A binder for this site on a macro domain-containing protein from Bacillales faces a chemically mixed surface. Helices, strands and loops place hydrophobic side chains beside charged ones, so covering the former risks stripping water from the latter without offering them new partners. Every structure and outcome described here is computed, and none is measured.

Target sequence: MEFQEIKKDLFSMPEDYCLAHCISADAKMGAGIAVQFRKRFKLSSLQEKANRNELLVGECYKVERVFNLITKSKYWQKPTYDTLTLSLRAMKEICLQEAVNQIAMPEIGCGLDKLQWEKVKEIIMKEFKDTPIQITVCRL

Starting nanobody (VHH) sequence: QVQLVESGGALVQPGGSLRLSCAASGFTVSSYNVRWYRQAPGKEREWVAGMFGSDGITSYEDSVKGRFTISRDDARNTVYLQMNSLKPEDTAVYYCNVKLRTVYWGQGTQVTVSS

The predicted pose of the binder on its target:
């Protein structure tokens, strides 16, 4: 419903915000902003799920206050707009089920993942359009 | 009981086609996300394609896009993977899965593309 882009460190957002980022199904988190997520949050359960082939492309997994969007299979691959859309839909359903209304994120799918931010923004806005969920995009 | 049974794997020449079937029981394929994975010898299992929910969104790994087509037959409770223009690198055991509370896998079907 509400969508804003601000200049702020994502990790400085208040603790009542949930955070979101994209990862691969192998749960490597070895590059980009995912390294900071791995350092700051206890995400070891994702590695265990990955080892059992339980992290599925197009799904979302919440650990602590972090939504982990599974947008690609391997760390060296690229997501598609379809896998991003499916992962965002899965996140929306978790948010509605758990009454999570405030999400902060980087420009997901961009940078190393090479998706175009304007198209990703359209996907986010379309998917969350009829929800009470506030999306805050943090840029430096 | 949730079960997935893959079938249709065979030996085929490069450039050939196969249709794989994933027969499901214990859940309705149109209500859940059903995915195809494959595992080549000595490699990790990799996602190939998915059919997602009642609106039938489909998605494909880049290396199969344009060659493979996922579909389903709700009356037979079955998801299909039509594989065209097969290449030796498509050689793998193909699995389908579904996530309910846990992830359920089929036993797999062997596809071999060899001249």
């Amino acid at each position: 419903m509400e969508f804003q882009e601000i200049k702020k460190d994502l990790f400085s957002m208040p603790e009542d915000y949930c955070l979101a980022h994209c990862i691969s199904a192998d749960a490597k988190m070895g590059a980009g902003i995912a390294v900071q997520f791995r350092k700051r949050f206890k995400l070891s359960s994702l590695q265990e799920k990955a080892n059992r082939n339980e992290l599925l492309v197009g799904e979302c997994y919440k650990v602590e206050r972090v939504f982990n969007l599974i947008t690609k299979s391997k760390y060296w691959q690229k997501p598609t707009y379809d896998t991003l859309t499916l992962s965002l839909r899965a996140m929306k359903e978790i948010c509605l089920q758990e009454a999570v209304n405030q999400i902060a994120m980087p420009e997901i799918g961009c940078g190393l993942d090479k998706l175009q931010w304007e198209k990703v923004k359209e996907i986010i806005m379309k998917e969350f359009k009829d929800t009470p969920i506030q999306i805050t995009v943090c840029r430096l | 009981q949730v079960q997935l049974v893959e079938s249709g794997g065979a030996l085929v020449q490069p450039g050939g086609s196969l249709r794989l079937s994933c027969a499901a029981s214990g859940f309705t394929v149109s209500s859940y996300n059903v995915r195809w994975y494959r595992q080549a010898p000595g490699k990790e299992r990799e996602w190939v394609a998915g059919m997602f929910g009642s609106d039938g969104i489909t998605s494909y790994e880049d290396s199969v896009k344009g060659r493979f087509t996922i579909s389903r037959d709700d009356a037979r409770n079955t998801v299909y993977l039509q594989m065209n223009s097969l290449k030796p690198e498509d050689t793998a055991v193909y699995y389908c899965n579904v996530k309910l509370r846990t992830v359920y896998w089929g036993q797999g079907t062997q596809v071999t593309v060899s001249s």

Residues are numbered sequentially along each chain, not by an antibody scheme. Each variant is made from the best design so far, called the parent. The first parent is the starting nanobody, which the model cannot place on the target with confidence.

## Variant 1: N33Y

This CDR1 mutation puts an aromatic ring in place of Asn33, which has no reliably defined contacts. It is predicted to impair binding. The placement remains uncertain, so contacts offer no explanation.

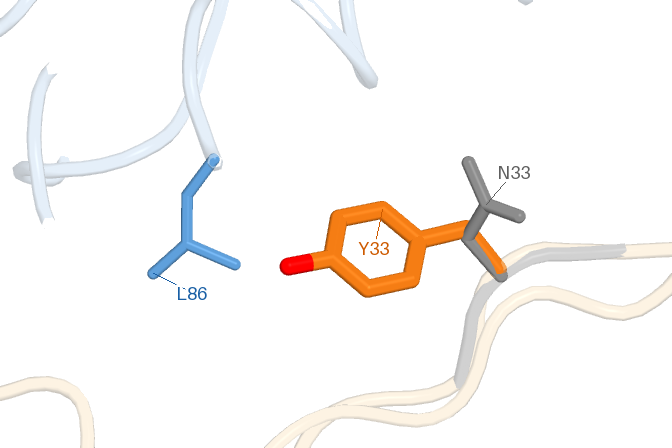
N33Y near target Leu86, with the old binder laid onto the new pose, the old side chain gray, the new one orange and the target blue. Only one of the repeated predictions is pictured each time, with dashes for its possible hydrogen bonds; a bond that most other predictions lack is treated as absent in the text.

## Variant 2: I57L

Ile57 in CDR2, also without established contacts, becomes its isomer leucine. The variant is inferior by the score. Neither design docks convincingly, leaving the cause open.

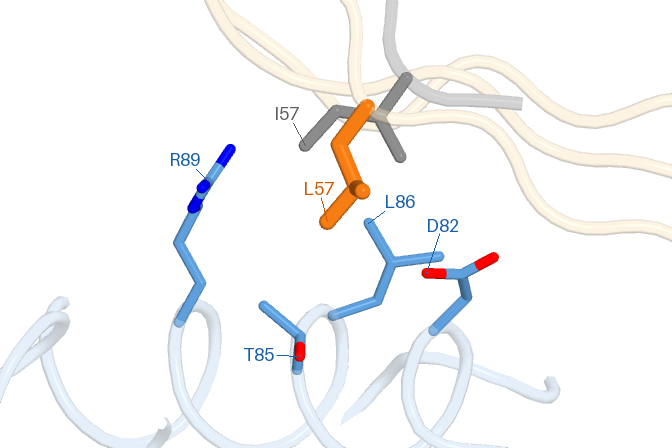
I57L with target Asp82, Thr85, Leu86 and Arg89.

## Variant 3: F52W

Phe52 in CDR2, whose partners are likewise undefined, becomes the larger tryptophan. The modelled interaction gets stronger, and this variant becomes the parent. The nanobody now has a well-defined position: Trp52 lies against target helix residues Leu86, Arg89, Ala90 and Glu93, and its backbone hydrogen-bonds to Arg89. The broader ring probably provides an anchor by covering more of the helix.

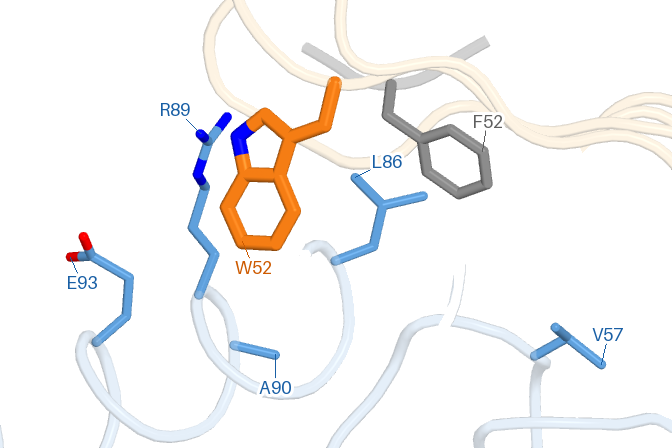
F52W with target Val57, Leu86, Arg89, Ala90 and Glu93.

## Variant 4: W52E

Glutamate replaces the binder's Trp52, which rests on the target helix from Leu86 to Glu93. Predicted binding diminishes sharply, and the placement becomes unreliable again. A possible charge pair with target Arg89 seems a poor substitute for a broad aromatic surface.

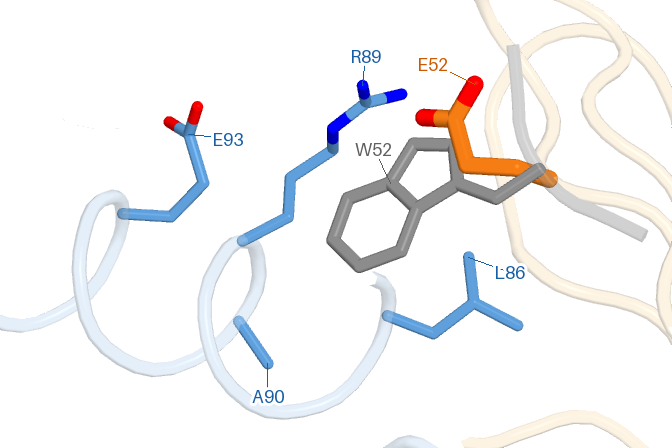
W52E with target Leu86, Arg89, Ala90 and Glu93.

## Variant 5: D55N

Asp55 in CDR2 forms a salt bridge with target Arg89, and here becomes its neutral counterpart, asparagine. By the model, the variant is far less likely to bind. No dependable complex emerges. Because the two side chains are so similar in shape, the lost charge is the likely cause.

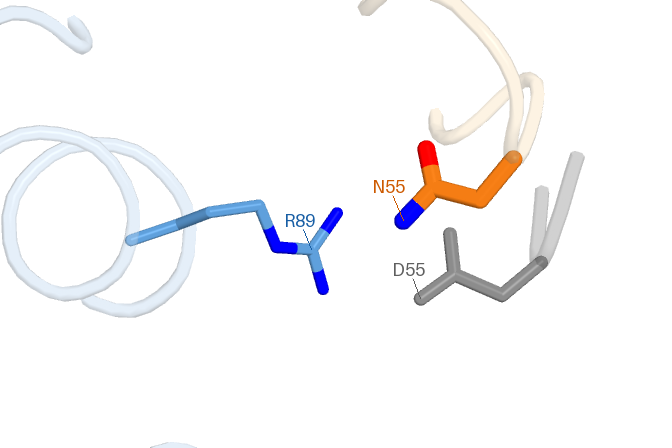
D55N with target Arg89.

## Variant 6: D55Y

The same aspartate, paired with target Arg89, is changed to tyrosine. This is predicted to impair binding severely. The nanobody has no settled position, suggesting that aromatic bulk cannot replace the salt bridge.

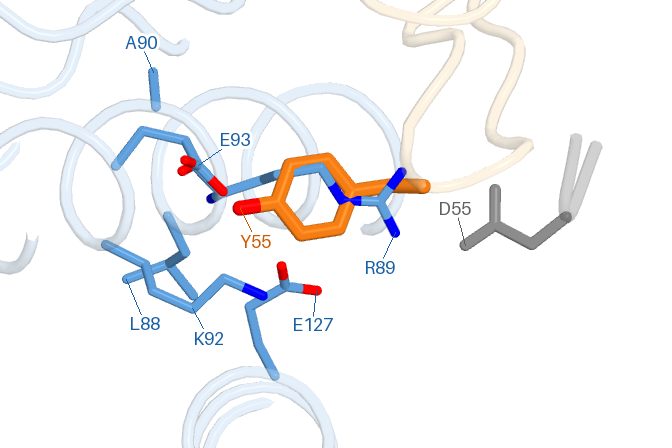
D55Y laid onto the parent's pose, with target residues including Arg89, Lys92 and Glu93.

## Variant 7: N97Q

Asn97 in CDR3 touches target Leu56, and glutamine lengthens it by one methylene. The modelled interaction gets much weaker. With no trustworthy placement to inspect, one possible reading is that a longer side chain lacks room beside that leucine.

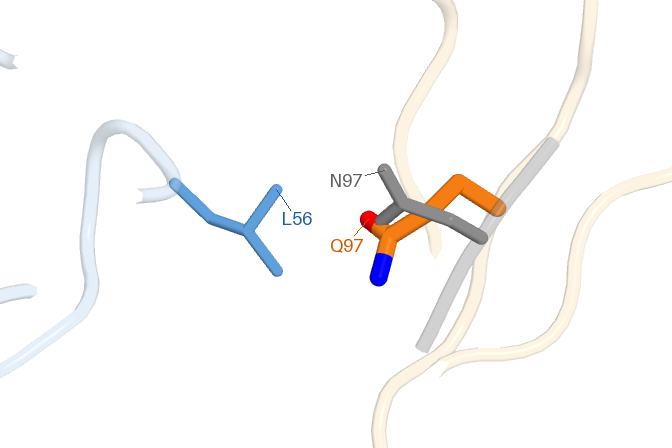
N97Q with target Leu56.

## Variant 8: K99R

Lys99 in CDR3, which lies against target strand residues Glu59 and Tyr61, becomes arginine. By the score, the variant is far inferior, and its docking is uncertain. Since the positive charge is retained, the wider, flat guanidinium group may simply fit less well than lysine's compact tip.

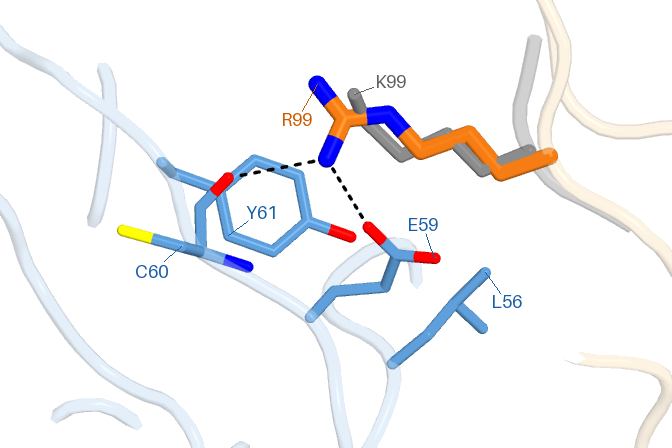
K99R with target Leu56, Glu59, Cys60 and Tyr61.

## Variant 9: N33Q

In the current parent, Asn33 hydrogen-bonds to the backbone of target Gly58. Lengthening it to glutamine is predicted to boost binding greatly, and the mutation joins F52W in the parent. Gln33 keeps the hydrogen bond and also presses against target Gly58 and Leu86. Its extra reach appears to add packing while preserving the amide. Tyrosine lacks that amide, although it was tested in a different parent.

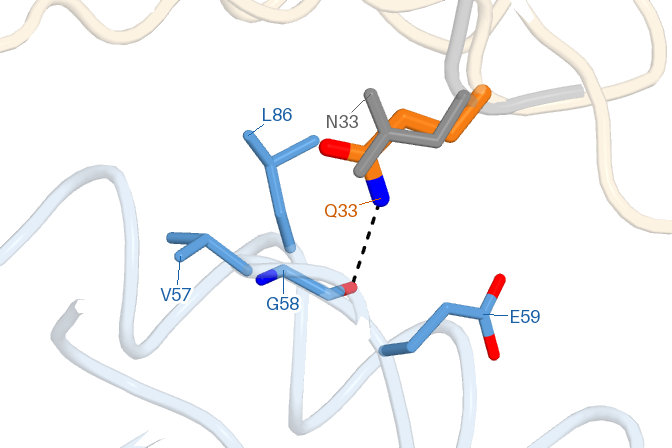
N33Q with target Val57, Gly58, Glu59 and Leu86.

## Variant 10: I57V

The binder's Ile57, now in contact with target Thr85 and Leu86, is shortened to valine. Predicted binding is essentially unchanged, and the parent keeps isoleucine. Valine reaches the same residues, so the missing methyl group seems to matter little. The backbone hydrogen bond from binder Trp52 to target Arg89 disappears without evident cost.

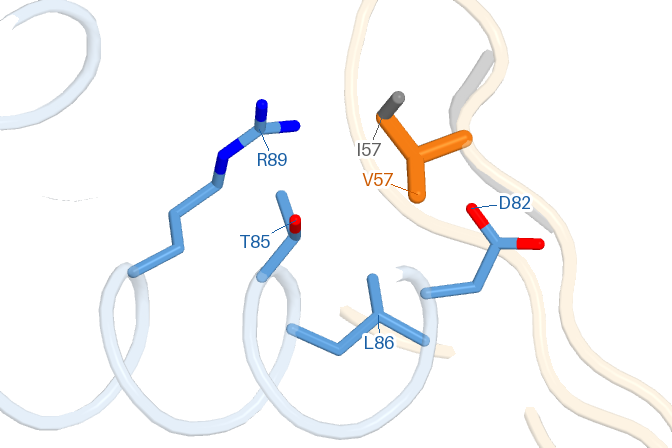
I57V with target Asp82, Thr85, Leu86 and Arg89.

## Variant 11: D55G

Glycine removes the side chain with which binder Asp55 pairs with target Arg89. The modelled interaction becomes far weaker. Gly55 makes no persistent contact, and binder Trp52 loses both its hydrogen bond to target Arg89 and its contact with Ala90. A new hydrogen bond from binder Glu61 to target Gln77 does not compensate. Glycine may loosen the loop, but the lost negative charge best explains all three substitutions at this position.

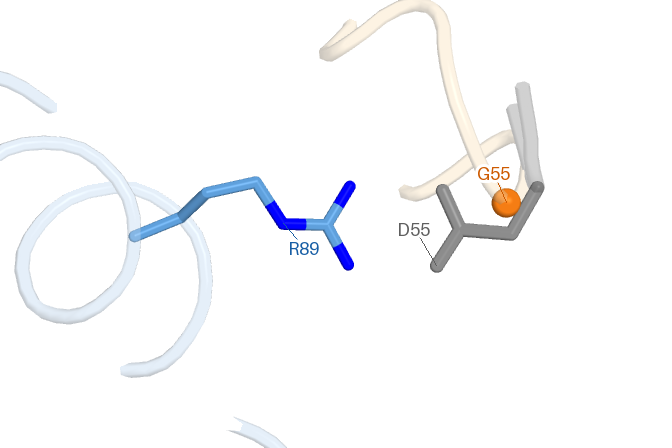
D55G with target Arg89.

## Variant 12: S59E

Ser59 in CDR2 sits against target Asp82 and is replaced by glutamate. The model rates this variant much less likely to bind and finds no clear arrangement for it. Repulsion between neighbouring carboxylates is a plausible cause, as is the added length.

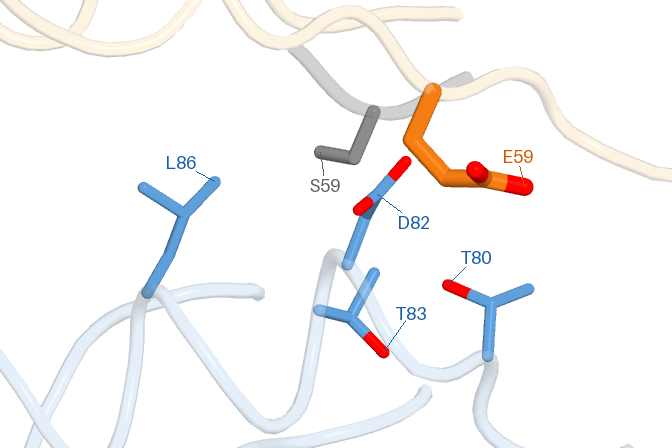
S59E with target Thr80, Asp82, Thr83 and Leu86.

## Variant 13: R35K

Arg35 in CDR1 contacts target Leu56, hydrogen-bonds to the backbone of target Val57, and both packs against and forms a salt bridge with target Glu59. Substituting lysine is predicted to diminish binding greatly. The complex is no longer well defined. Charge alone appears insufficient, perhaps because only the guanidinium group can engage backbone and carboxylate together.

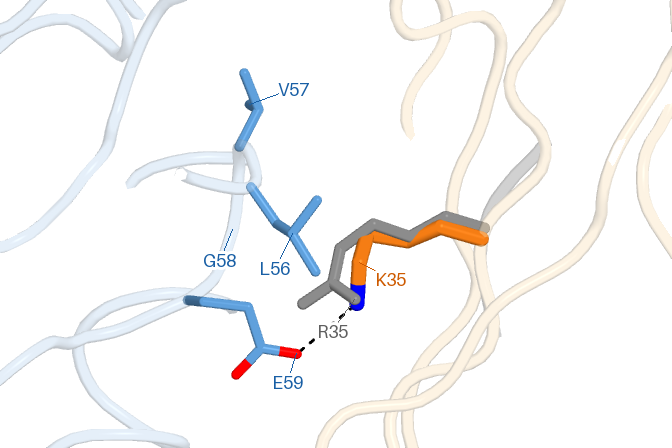
R35K with target Leu56, Val57, Gly58 and Glu59.

## Variant 14: N97W

Tryptophan replaces the binder's Asn97, next to target Leu56. The result is far inferior by the score and cannot be positioned reliably. Although leucine is a reasonable partner for an aromatic ring, this variant and N97Q both point to limited space.

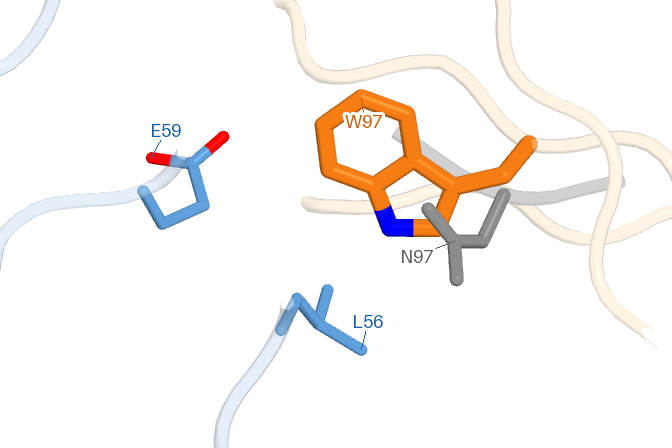
N97W with target Leu56 and Glu59.

## Variant 15: R35L

The binder's Arg35, which engages target Leu56, Val57 and Glu59, becomes leucine. The modelled interaction weakens drastically, leaving no credible docking. A short hydrocarbon side chain can form neither the salt bridge nor the hydrogen bond, which probably accounts for the loss.

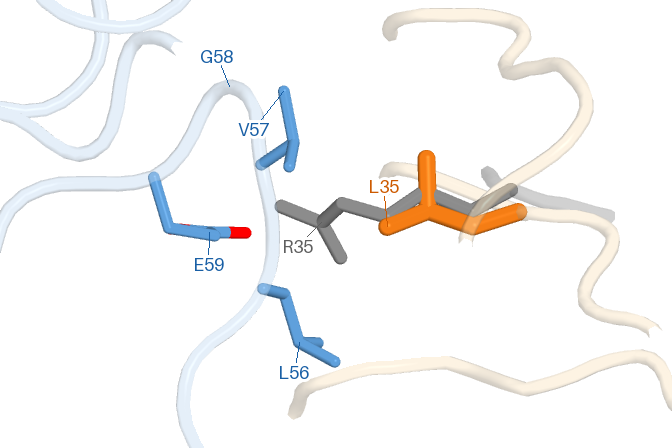
R35L with target Leu56, Val57, Gly58 and Glu59.

## Variant 16: R35M

Methionine, long and flexible but uncharged, takes the place of binder Arg35 beside target Leu56, Val57 and Glu59. Binding is predicted to be heavily impaired, and the placement is again doubtful. Taken with lysine and leucine, this suggests that the position needs arginine's reach, charge and hydrogen bonding in combination.

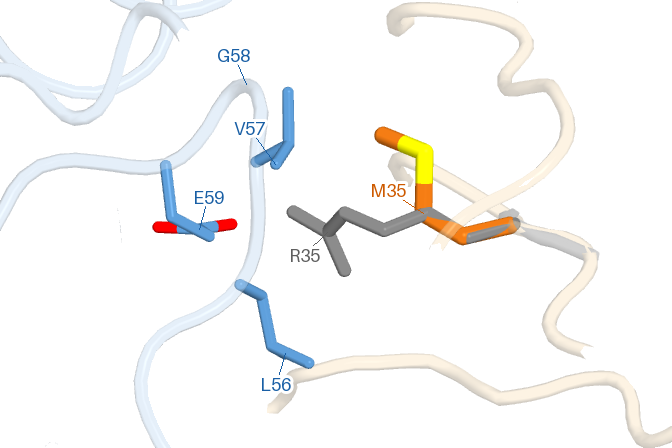
R35M laid onto the parent's pose, with target Leu56, Val57, Gly58 and Glu59.

## Variant 17: S59P

The binder's Ser59, in contact with target Asp82, becomes proline. The mutation is predicted to improve binding greatly and is carried forward. Pro59 touches target Thr83 and Leu86 as well as Asp82. Elsewhere, binder Glu61 gains a hydrogen bond to target Gln77, while binder Trp52 no longer touches Leu86. The compact, uncharged ring probably fits the helix better than serine or glutamate, and may also stiffen the backbone.

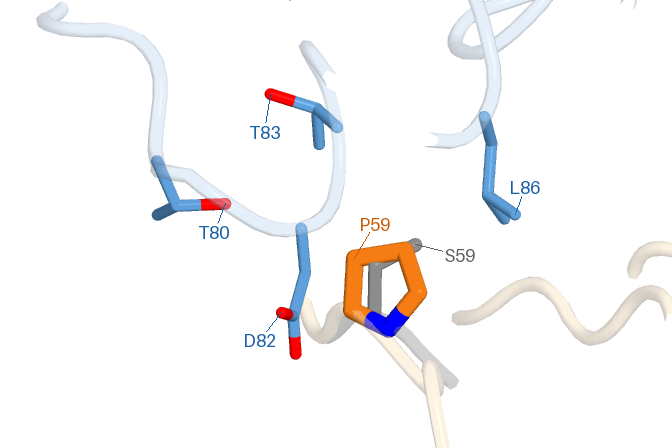
S59P with target Thr80, Asp82, Thr83 and Leu86.

## The final design and what the target favors

The best design carries N33Q, F52W and S59P. It is far superior to the starting nanobody by the score, and its interface is predicted with confidence.

Final sequence: QVQLVESGGALVQPGGSLRLSCAASGFTVSSYQVRWYRQAPGKEREWVAGMWGSDGITPYEDSVKGRFTISRDDARNTVYLQMNSLKPEDTAVYYCNVKLRTVYWGQGTQVTVSS

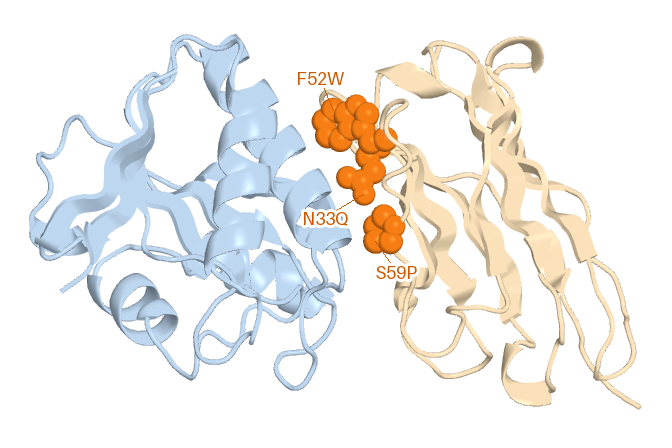
The final complex, with the target pale blue, the binder pale orange and the side chains from N33Q, F52W and S59P as orange spheres.

The predictions favor a binder that covers two adjoining regions. On the target helix from Asp82 to Glu93, they call for a broad aromatic at binder position 52, a negative charge at 55 to meet target Arg89, and a compact proline at 59. Binder position 57 accepts either β-branched isoleucine or valine, while leucine fares worse in the starting design.

Along the target's loop and strand from Leu56 to Tyr61, the model prefers glutamine at binder position 33 and arginine at 35, each combining packing with a hydrogen bond to the target backbone, and the arginine adding a salt bridge. A small asparagine at 97 and a lysine at 99 complete this region. Unmutated binder positions also make contact, though their importance is untested: Tyr37, Val103 and Trp105 gather on target Leu56, Trp47 covers target Val57 and Thr83, and Glu44 pairs with target Lys74.

On the binder, the predictions argue against neutralizing Asp55, replacing Arg35, enlarging Asn97, or placing glutamate at 52 or 59. Even exchanging lysine and arginine at 35 or 99 is costly. The modelled gains come from slightly larger side chains that appear to add packing while leaving the charge pairs intact.